# Mutating a minibinder against a CdiI immunity protein

A binder for this site has to cover exposed nonpolar side chains while accommodating the charged residues scattered among them, which are costly to strip of water. The site is a mostly helical surface on a CdiI immunity protein domain-containing protein from Amycolatopsis, and the sequence used may represent a single domain.

Target sequence: MTEFERYLRRAAEYHDDHPDQREGQAAFNQLKRERPDLAAEIRGTDLDPFDDSERLPAFLDHLATRMTRTVHLHPGKATA

Starting minibinder, 65 residues: MKELKKFALKYIDENKDKLSQAERHALYLFAAFGGSKSFKKMMREDLSESAKRAVNKVIELYKNQ

Backbone model:
């Protein structure tokens, strides 16, 4: 699975756990948990969906270009 | 919506060898943001026809289970 796919799965789970957050807020907060470097680059820009969920499609398109490496859903547990 | 999200994630896990990357991305987007205006916009503007069919198929399978 790609890093972006893992992010989307985790963002869905994160938002289920924080239902009072707006969709853009939850999406940004999950990015901050996984890739604080990307979150710092995006914060306060036109891509930042935190206070404006209408930015979410552009935000996600950007992440899809940046989160392309192959990952595992549970890194470090492949031998358990 | 929570149950539909879980169904979609299970469907991806069970069908990964049959799904293109575009189809997987669309289903993950649906699991994360389905039902939102942002997802409706992505369906209308960004997703390929095969990706849209994958999302619609999962919705229909859920409704018919």
């Amino acid at each position: 699975m790609t890093e972006f796919e893992r992010y989307l799965r985790r963002a869905a789970e994160y938002h289920d756990d924080h239902p009072d957050q707006r969709e853009g807020q939850a999406a940004f907060n999950q990015l901050k948990r996984e890739r604080p470097d990307l979150a710092a680059e995006i914060r306060g820009t036109d891509l930042d969906p935190f206070d404006d969920s209408e930015r979410l499609p552009a935000f996600l398109d950007h992440l899809a270009t940046r989160m392309t490496r192959t990952v595992h859903l549970h890194p470090g547990k492949a031998t358990a | 919506m929570k149950e539909l999200k879980k169904f979609a994630l299970k469907y991806i896990d069970e069908n990964k060898d049959k799904l293109s990357q575009a189809e997987r991305h669309a289903l993950y987007l649906f699991a994360a943001f389905g039902g939102s205006k942002s997802f409706k916009k992505m369906m209308r503007e960004d997703l390929s026809e095969s990706a849209k069919r994958a999302v619609n198929k999962v919705i229909e399978l859920y409704k018919n289970q």

All structures and outcomes are computed rather than measured, with each effect judged by a score of the predicted interface. Each round makes one mutation in the best design so far and is compared with that design.

## Round 1: Leu9 to Gln

Leu9, in the binder's first helix, rests against target Arg9. With Gln in its place, the design ranks worse. Gln still reaches Arg9, and binder Tyr28 gains a contact with target Met1, so the contacts do not explain the decline.

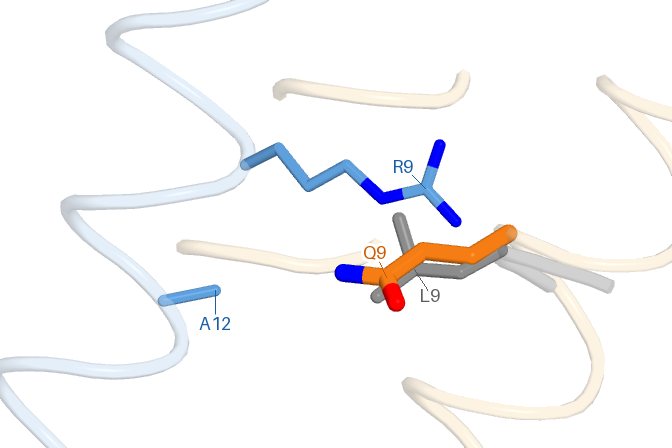
Binder Leu9 to Gln beside target Arg9 and Ala12, with the old side chain gray, the new one orange and target residues blue. The close-ups each come from a single predicted structure, whose polar contacts are dashed; a bond that most other predictions lack is treated as absent in the text.

## Round 2: Asp13 to Gln

Asp13, also in binder helix 1, forms a salt bridge with target Arg9. The Gln variant is a far poorer predicted binder. It cannot be placed on the target with confidence, which suggests that a neutral amide is no substitute for the negative charge facing Arg9.

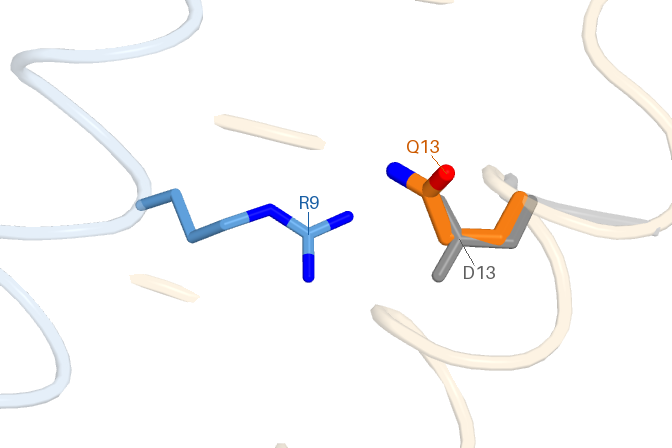
Binder Asp13 to Gln, overlaid on the earlier design's pose, with target Arg9.

## Round 3: Lys5 to Ser

Lys5 of binder helix 1 makes a salt bridge with target Asp16. Shortening it to Ser leaves the ranking about the same, and Lys is retained. Ser only grazes target Ala12. The lost ion pair apparently contributes little, as is common for salt bridges exposed to water.

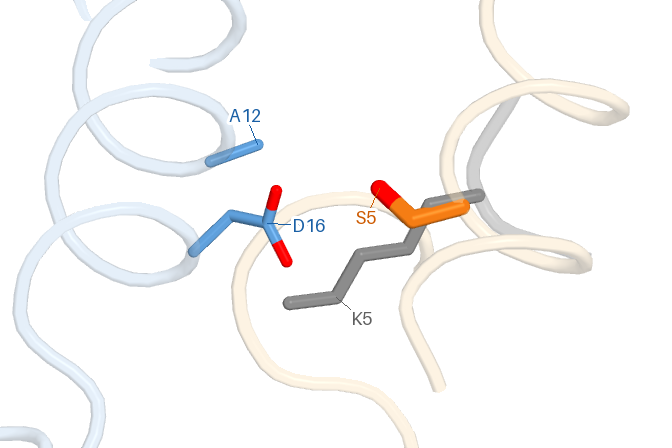
Binder Lys5 to Ser with target Ala12 and Asp16.

## Round 4: Ala32 to Arg

Ala32, in binder helix 2, sits against target Ala12. Arg here is far inferior by the score. No reliable pose emerges, probably because two facing methyl groups let the helices approach too closely to admit a long, charged side chain.

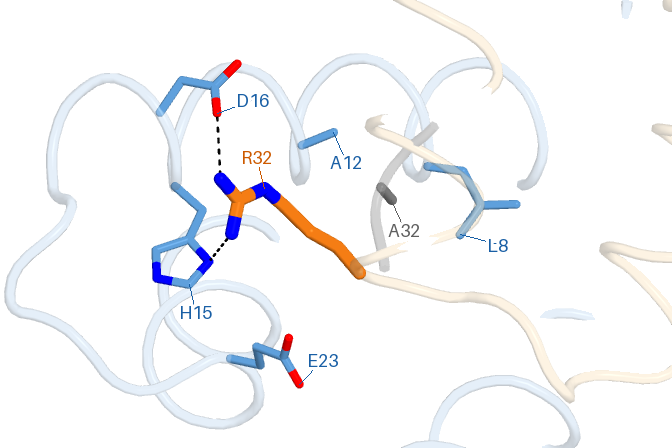
Binder Ala32 to Arg among target Leu8, Ala12, His15, Asp16 and Glu23.

## Round 5: Ser38 to Asp

Ser38, in binder helix 3, hydrogen-bonds to the backbone of target Ser53 and touches target Leu56 and Pro57. The mutation to Asp ranks worse. Asp merely brushes target Ser53 and Glu54. Elsewhere, binder His25 loses its hydrogen bond to target Glu5, while binder Phe33 gains contact with target Glu23. A carboxylate likely suits neither the nonpolar patch nor its acidic neighbors.

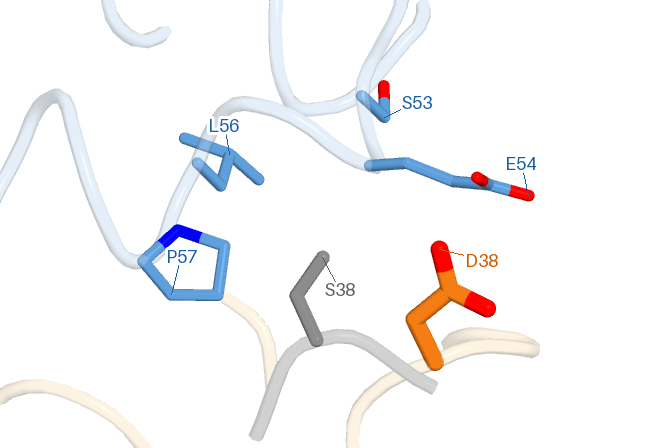
Binder Ser38 to Asp with target Ser53, Glu54, Leu56 and Pro57.

## Round 6: Tyr28 to Arg

Tyr28 of binder helix 2 lies across target Glu5, Leu8 and Arg9. Replacing it with Arg gives a much poorer predicted binder. The pose becomes uncertain, plausibly because the broad ring is gone and a positive charge now approaches target Arg9.

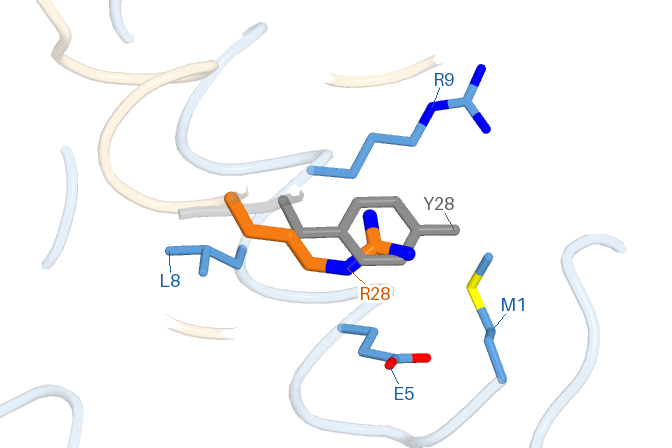
Binder Tyr28 to Arg with target Met1, Glu5, Leu8 and Arg9.

## Round 7: Ala31 to Ser

Ala31, in binder helix 2, makes only glancing contact with target Ala12. Ser is about equal by the score and is not adopted. Its contact is just as faint, although binder Tyr28 now reaches target Met1. The position seems peripheral enough to accept either small residue.

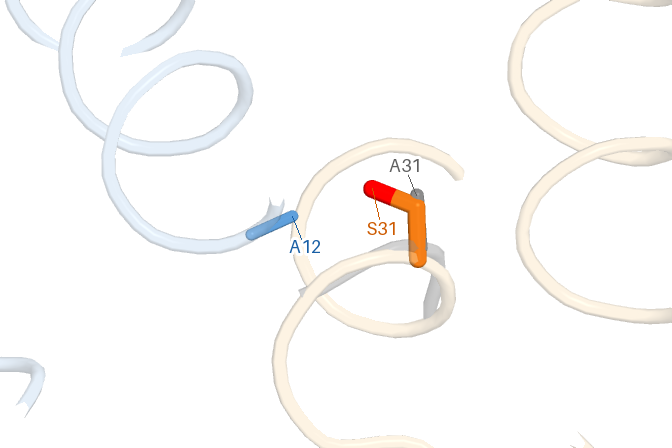
Binder Ala31 to Ser near target Ala12.

## Round 8: Ala32 to Lys

Binder Ala32, which faces target Ala12, is now changed to Lys. The design ranks far worse. As with Arg, the prediction finds no dependable pose, reinforcing the inference that a long, positively charged side chain does not fit here.

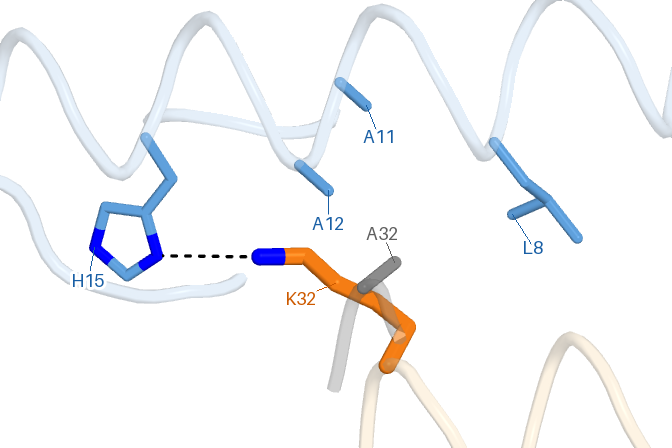
Binder Ala32 to Lys among target Leu8, Ala11, Ala12 and His15.

## Round 9: Ser38 to Tyr

Tyr replaces binder Ser38, which bonds to the target's Ser53 backbone and lies against its Leu56 and Pro57. The ranking is essentially unchanged, so Ser stays. The ring contacts target Ser53, Glu54 and Pro57, but the backbone hydrogen bond and the Leu56 contact disappear, as does the bond from binder His25 to target Glu5. The new packing may roughly offset these losses.

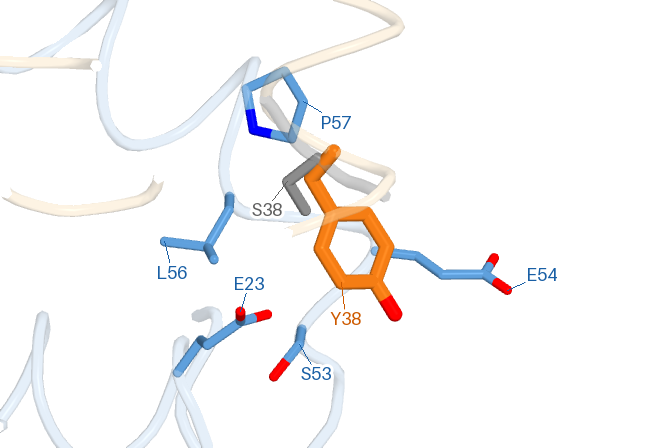
Binder Ser38 to Tyr with target Glu23, Ser53, Glu54, Leu56 and Pro57.

## Round 10: Ser38 to Val

Binder Ser38 becomes Val, giving up the hydroxyl that bonds to target Ser53 beside Leu56 and Pro57. This variant is superior by the score and becomes the best design so far. Val keeps both nonpolar contacts, and a compact hydrocarbon probably matches that patch better than a hydroxyl does.

Other shifts may contribute. Binder Phe33 gains contact with target Glu23, binder Ser36 trades its hydrogen bond to Glu23 for simple packing, and binder Asp46 no longer lies near the like charge of target Asp61.

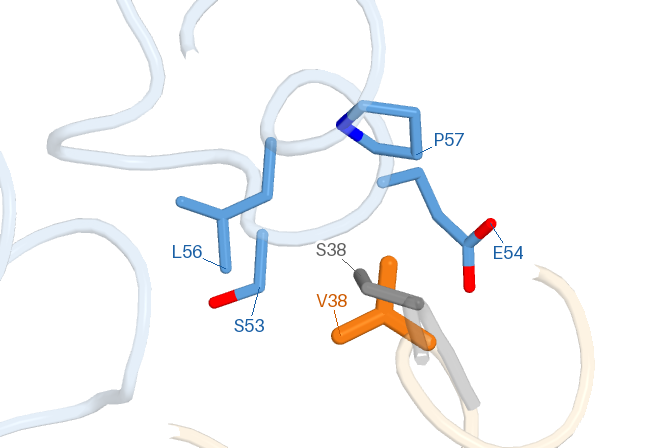
Binder Ser38 to Val with target Ser53, Glu54, Leu56 and Pro57.

## Round 11: Met43 to Phe

Met43, in binder helix 3, has no consistent contact with the target. Phe makes a better predicted binder and is carried forward with Val38. It also lacks a steady target partner, and binder Phe33 loses contact with target Leu60, so the contacts do not account for the gain. Improved packing within the binder is one possibility.

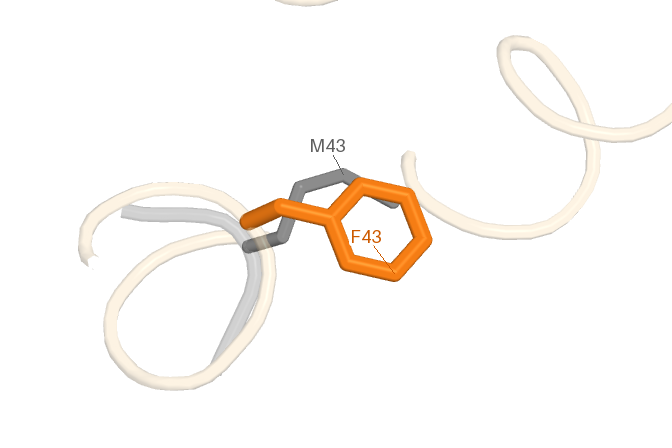
Binder Met43 to Phe, with no target residue near enough to draw.

## Round 12: Leu9 to Met

Binder Leu9, lying against target Arg9, is exchanged for Met. The result is inferior by the score. Met preserves that contact and binder Phe33 regains target Leu60, leaving no evident cause at the interface. Since Gln also ranks worse, the branched shape of Leu may matter more than nonpolar character alone.

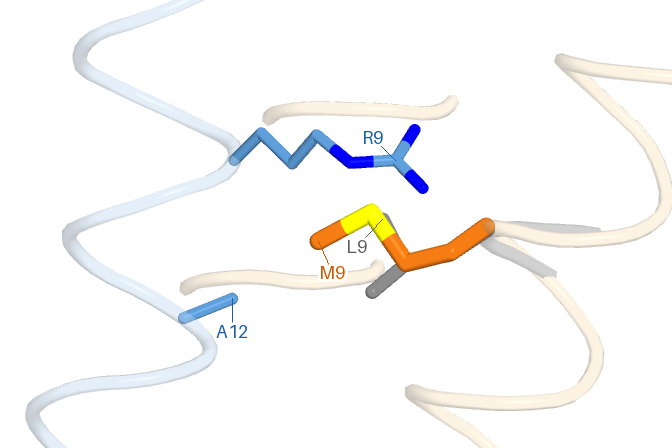
Binder Leu9 to Met beside target Arg9 and Ala12.

## Round 13: Arg24 to Gly

Arg24 of binder helix 2 forms a salt bridge with target Glu5. With Gly, the design ranks far worse. The position loses steady contact with the target, although binder Phe33 again reaches target Leu60. Both the missing charge pair and glycine's tendency to destabilize helices could be responsible.

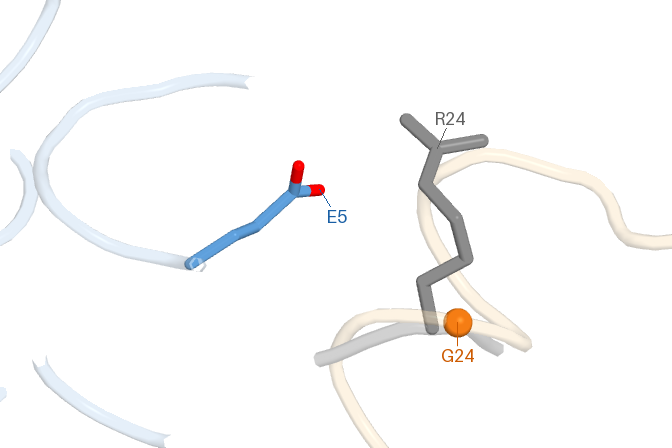
Binder Arg24 to Gly opposite target Glu5.

## Round 14: Val38 to Asp

Binder Val38 covers target Leu56 and Pro57. Substituting Asp yields a far poorer predicted binder. Asp leaves that patch for target Ser53 and sits near the negative charge of target Glu23. Repulsion and lost packing likely outweigh the contacts that binder Leu29 and Phe33 gain with target Leu60.

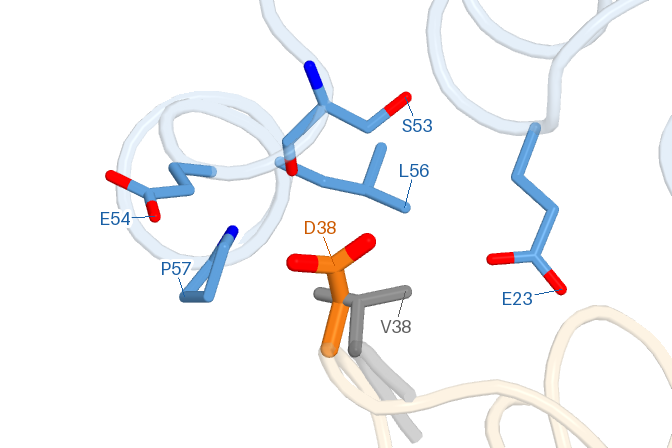
Binder Val38 to Asp with target Glu23, Ser53, Glu54, Leu56 and Pro57.

## Round 15: His25 to Glu

His25, in binder helix 2, touches target Phe4 and Glu5 and hydrogen-bonds to the latter. The Glu variant ranks better, and the mutation joins Val38 and Phe43. Binder Glu25 gives up target Glu5 and lies against target Phe4 and Leu8. Its methylene groups may fit these nonpolar residues better than the ring does; no salt bridge appears that would credit the charge.

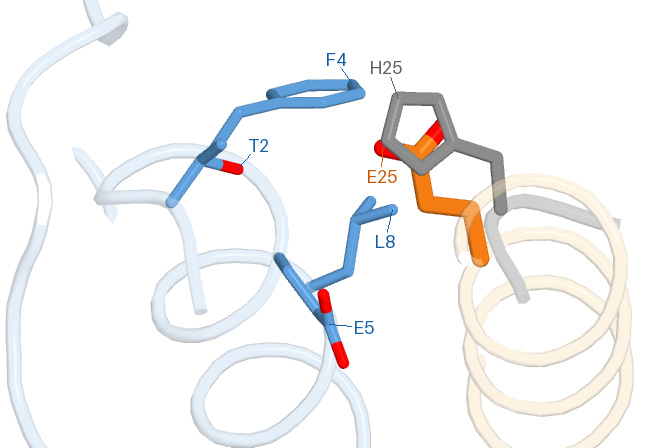
Binder His25 to Glu with target Thr2, Phe4, Glu5 and Leu8.

## Round 16: Val38 to Asn

In the best design so far, binder Val38 contacts target Glu23, Leu56 and Pro57. By the score, Asn is inferior. It keeps those contacts and adds hydrogen bonds to target Glu23 and the Ser53 backbone. Binder Ser36 switches back to hydrogen-bonding with Glu23, binder Glu25 and Phe33 gain target Glu5 and Leu60 respectively, and binder Leu29 loses target Leu8. The added bonds may not repay the cost of removing an amide from water.

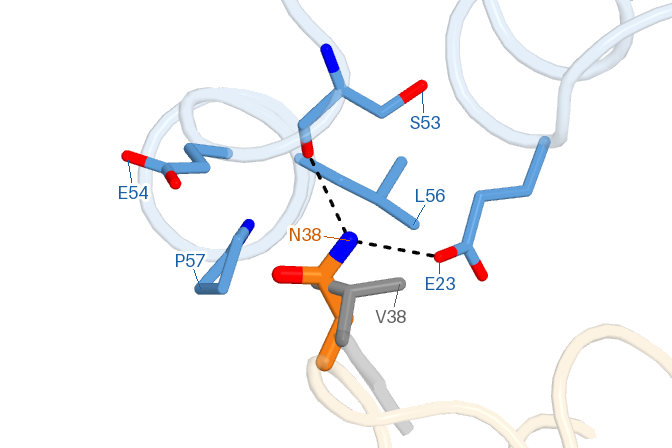
Binder Val38 to Asn with target Glu23, Ser53, Glu54, Leu56 and Pro57.

## Round 17: Phe33 to Glu

Phe33 of binder helix 2 nestles against target Glu23, Ala27 and Leu56. The mutation to Glu ranks far worse. No trustworthy pose remains, presumably because a large nonpolar anchor gives way to a negative charge beside target Glu23.

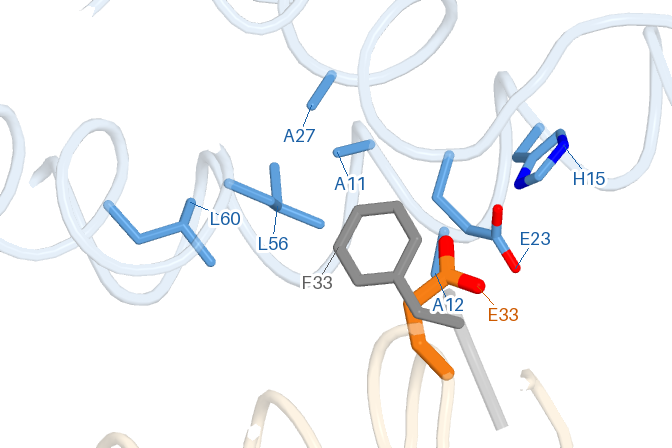
Binder Phe33 to Glu among target residues including His15, Glu23, Ala27, Leu56 and Leu60.

## The final design

The best design overall combines Ser38 to Val, Met43 to Phe and His25 to Glu. It ranks far better than the start, and its interface is predicted with confidence.

Final sequence: MKELKKFALKYIDENKDKLSQAEREALYLFAAFGGSKVFKKMFREDLSESAKRAVNKVIELYKNQ

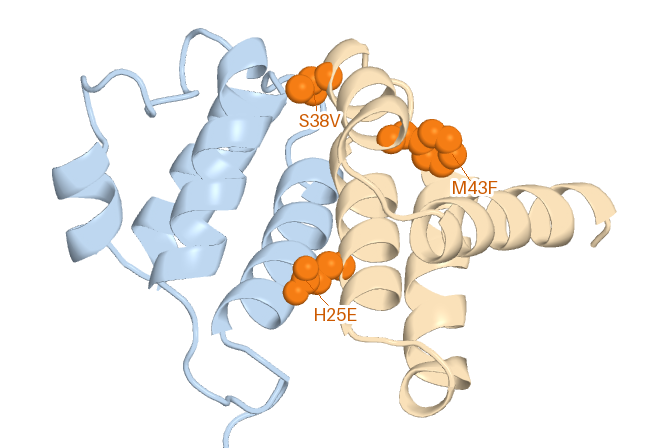
The final complex, with the target pale blue, the binder pale orange and the side chains that differ from the start as orange spheres.

## What the target wants from a binder

The predictions favor an interface centered on binder helix 2. Aromatic Tyr28 spans target Glu5, Leu8 and Arg9, aromatic Phe33 meets target Glu23, Ala27 and Leu56, and small Ala32 fits against target Ala12. Complementary charges support this core, with binder Asp13 facing target Arg9 and binder Arg24 facing target Glu5. The salt bridge from binder Lys5 appears dispensable, and in the final model binder Lys2 pairs with target Asp16 instead.

On binder helix 3, compact, nonpolar Val is the preferred residue among those tried at position 38, while Met42 covers target Pro57 and Leu60. Binder Glu25, Leu9 and Phe43 are also favored, for less certain reasons.

The predictions disfavor long, positively charged side chains at binder position 32, charged replacements for the rings at 28 and 33, and removal of the charged side chains at 13 and 24. At position 38 they disfavor Asp, and Asn ranks below Val despite its extra hydrogen bonds.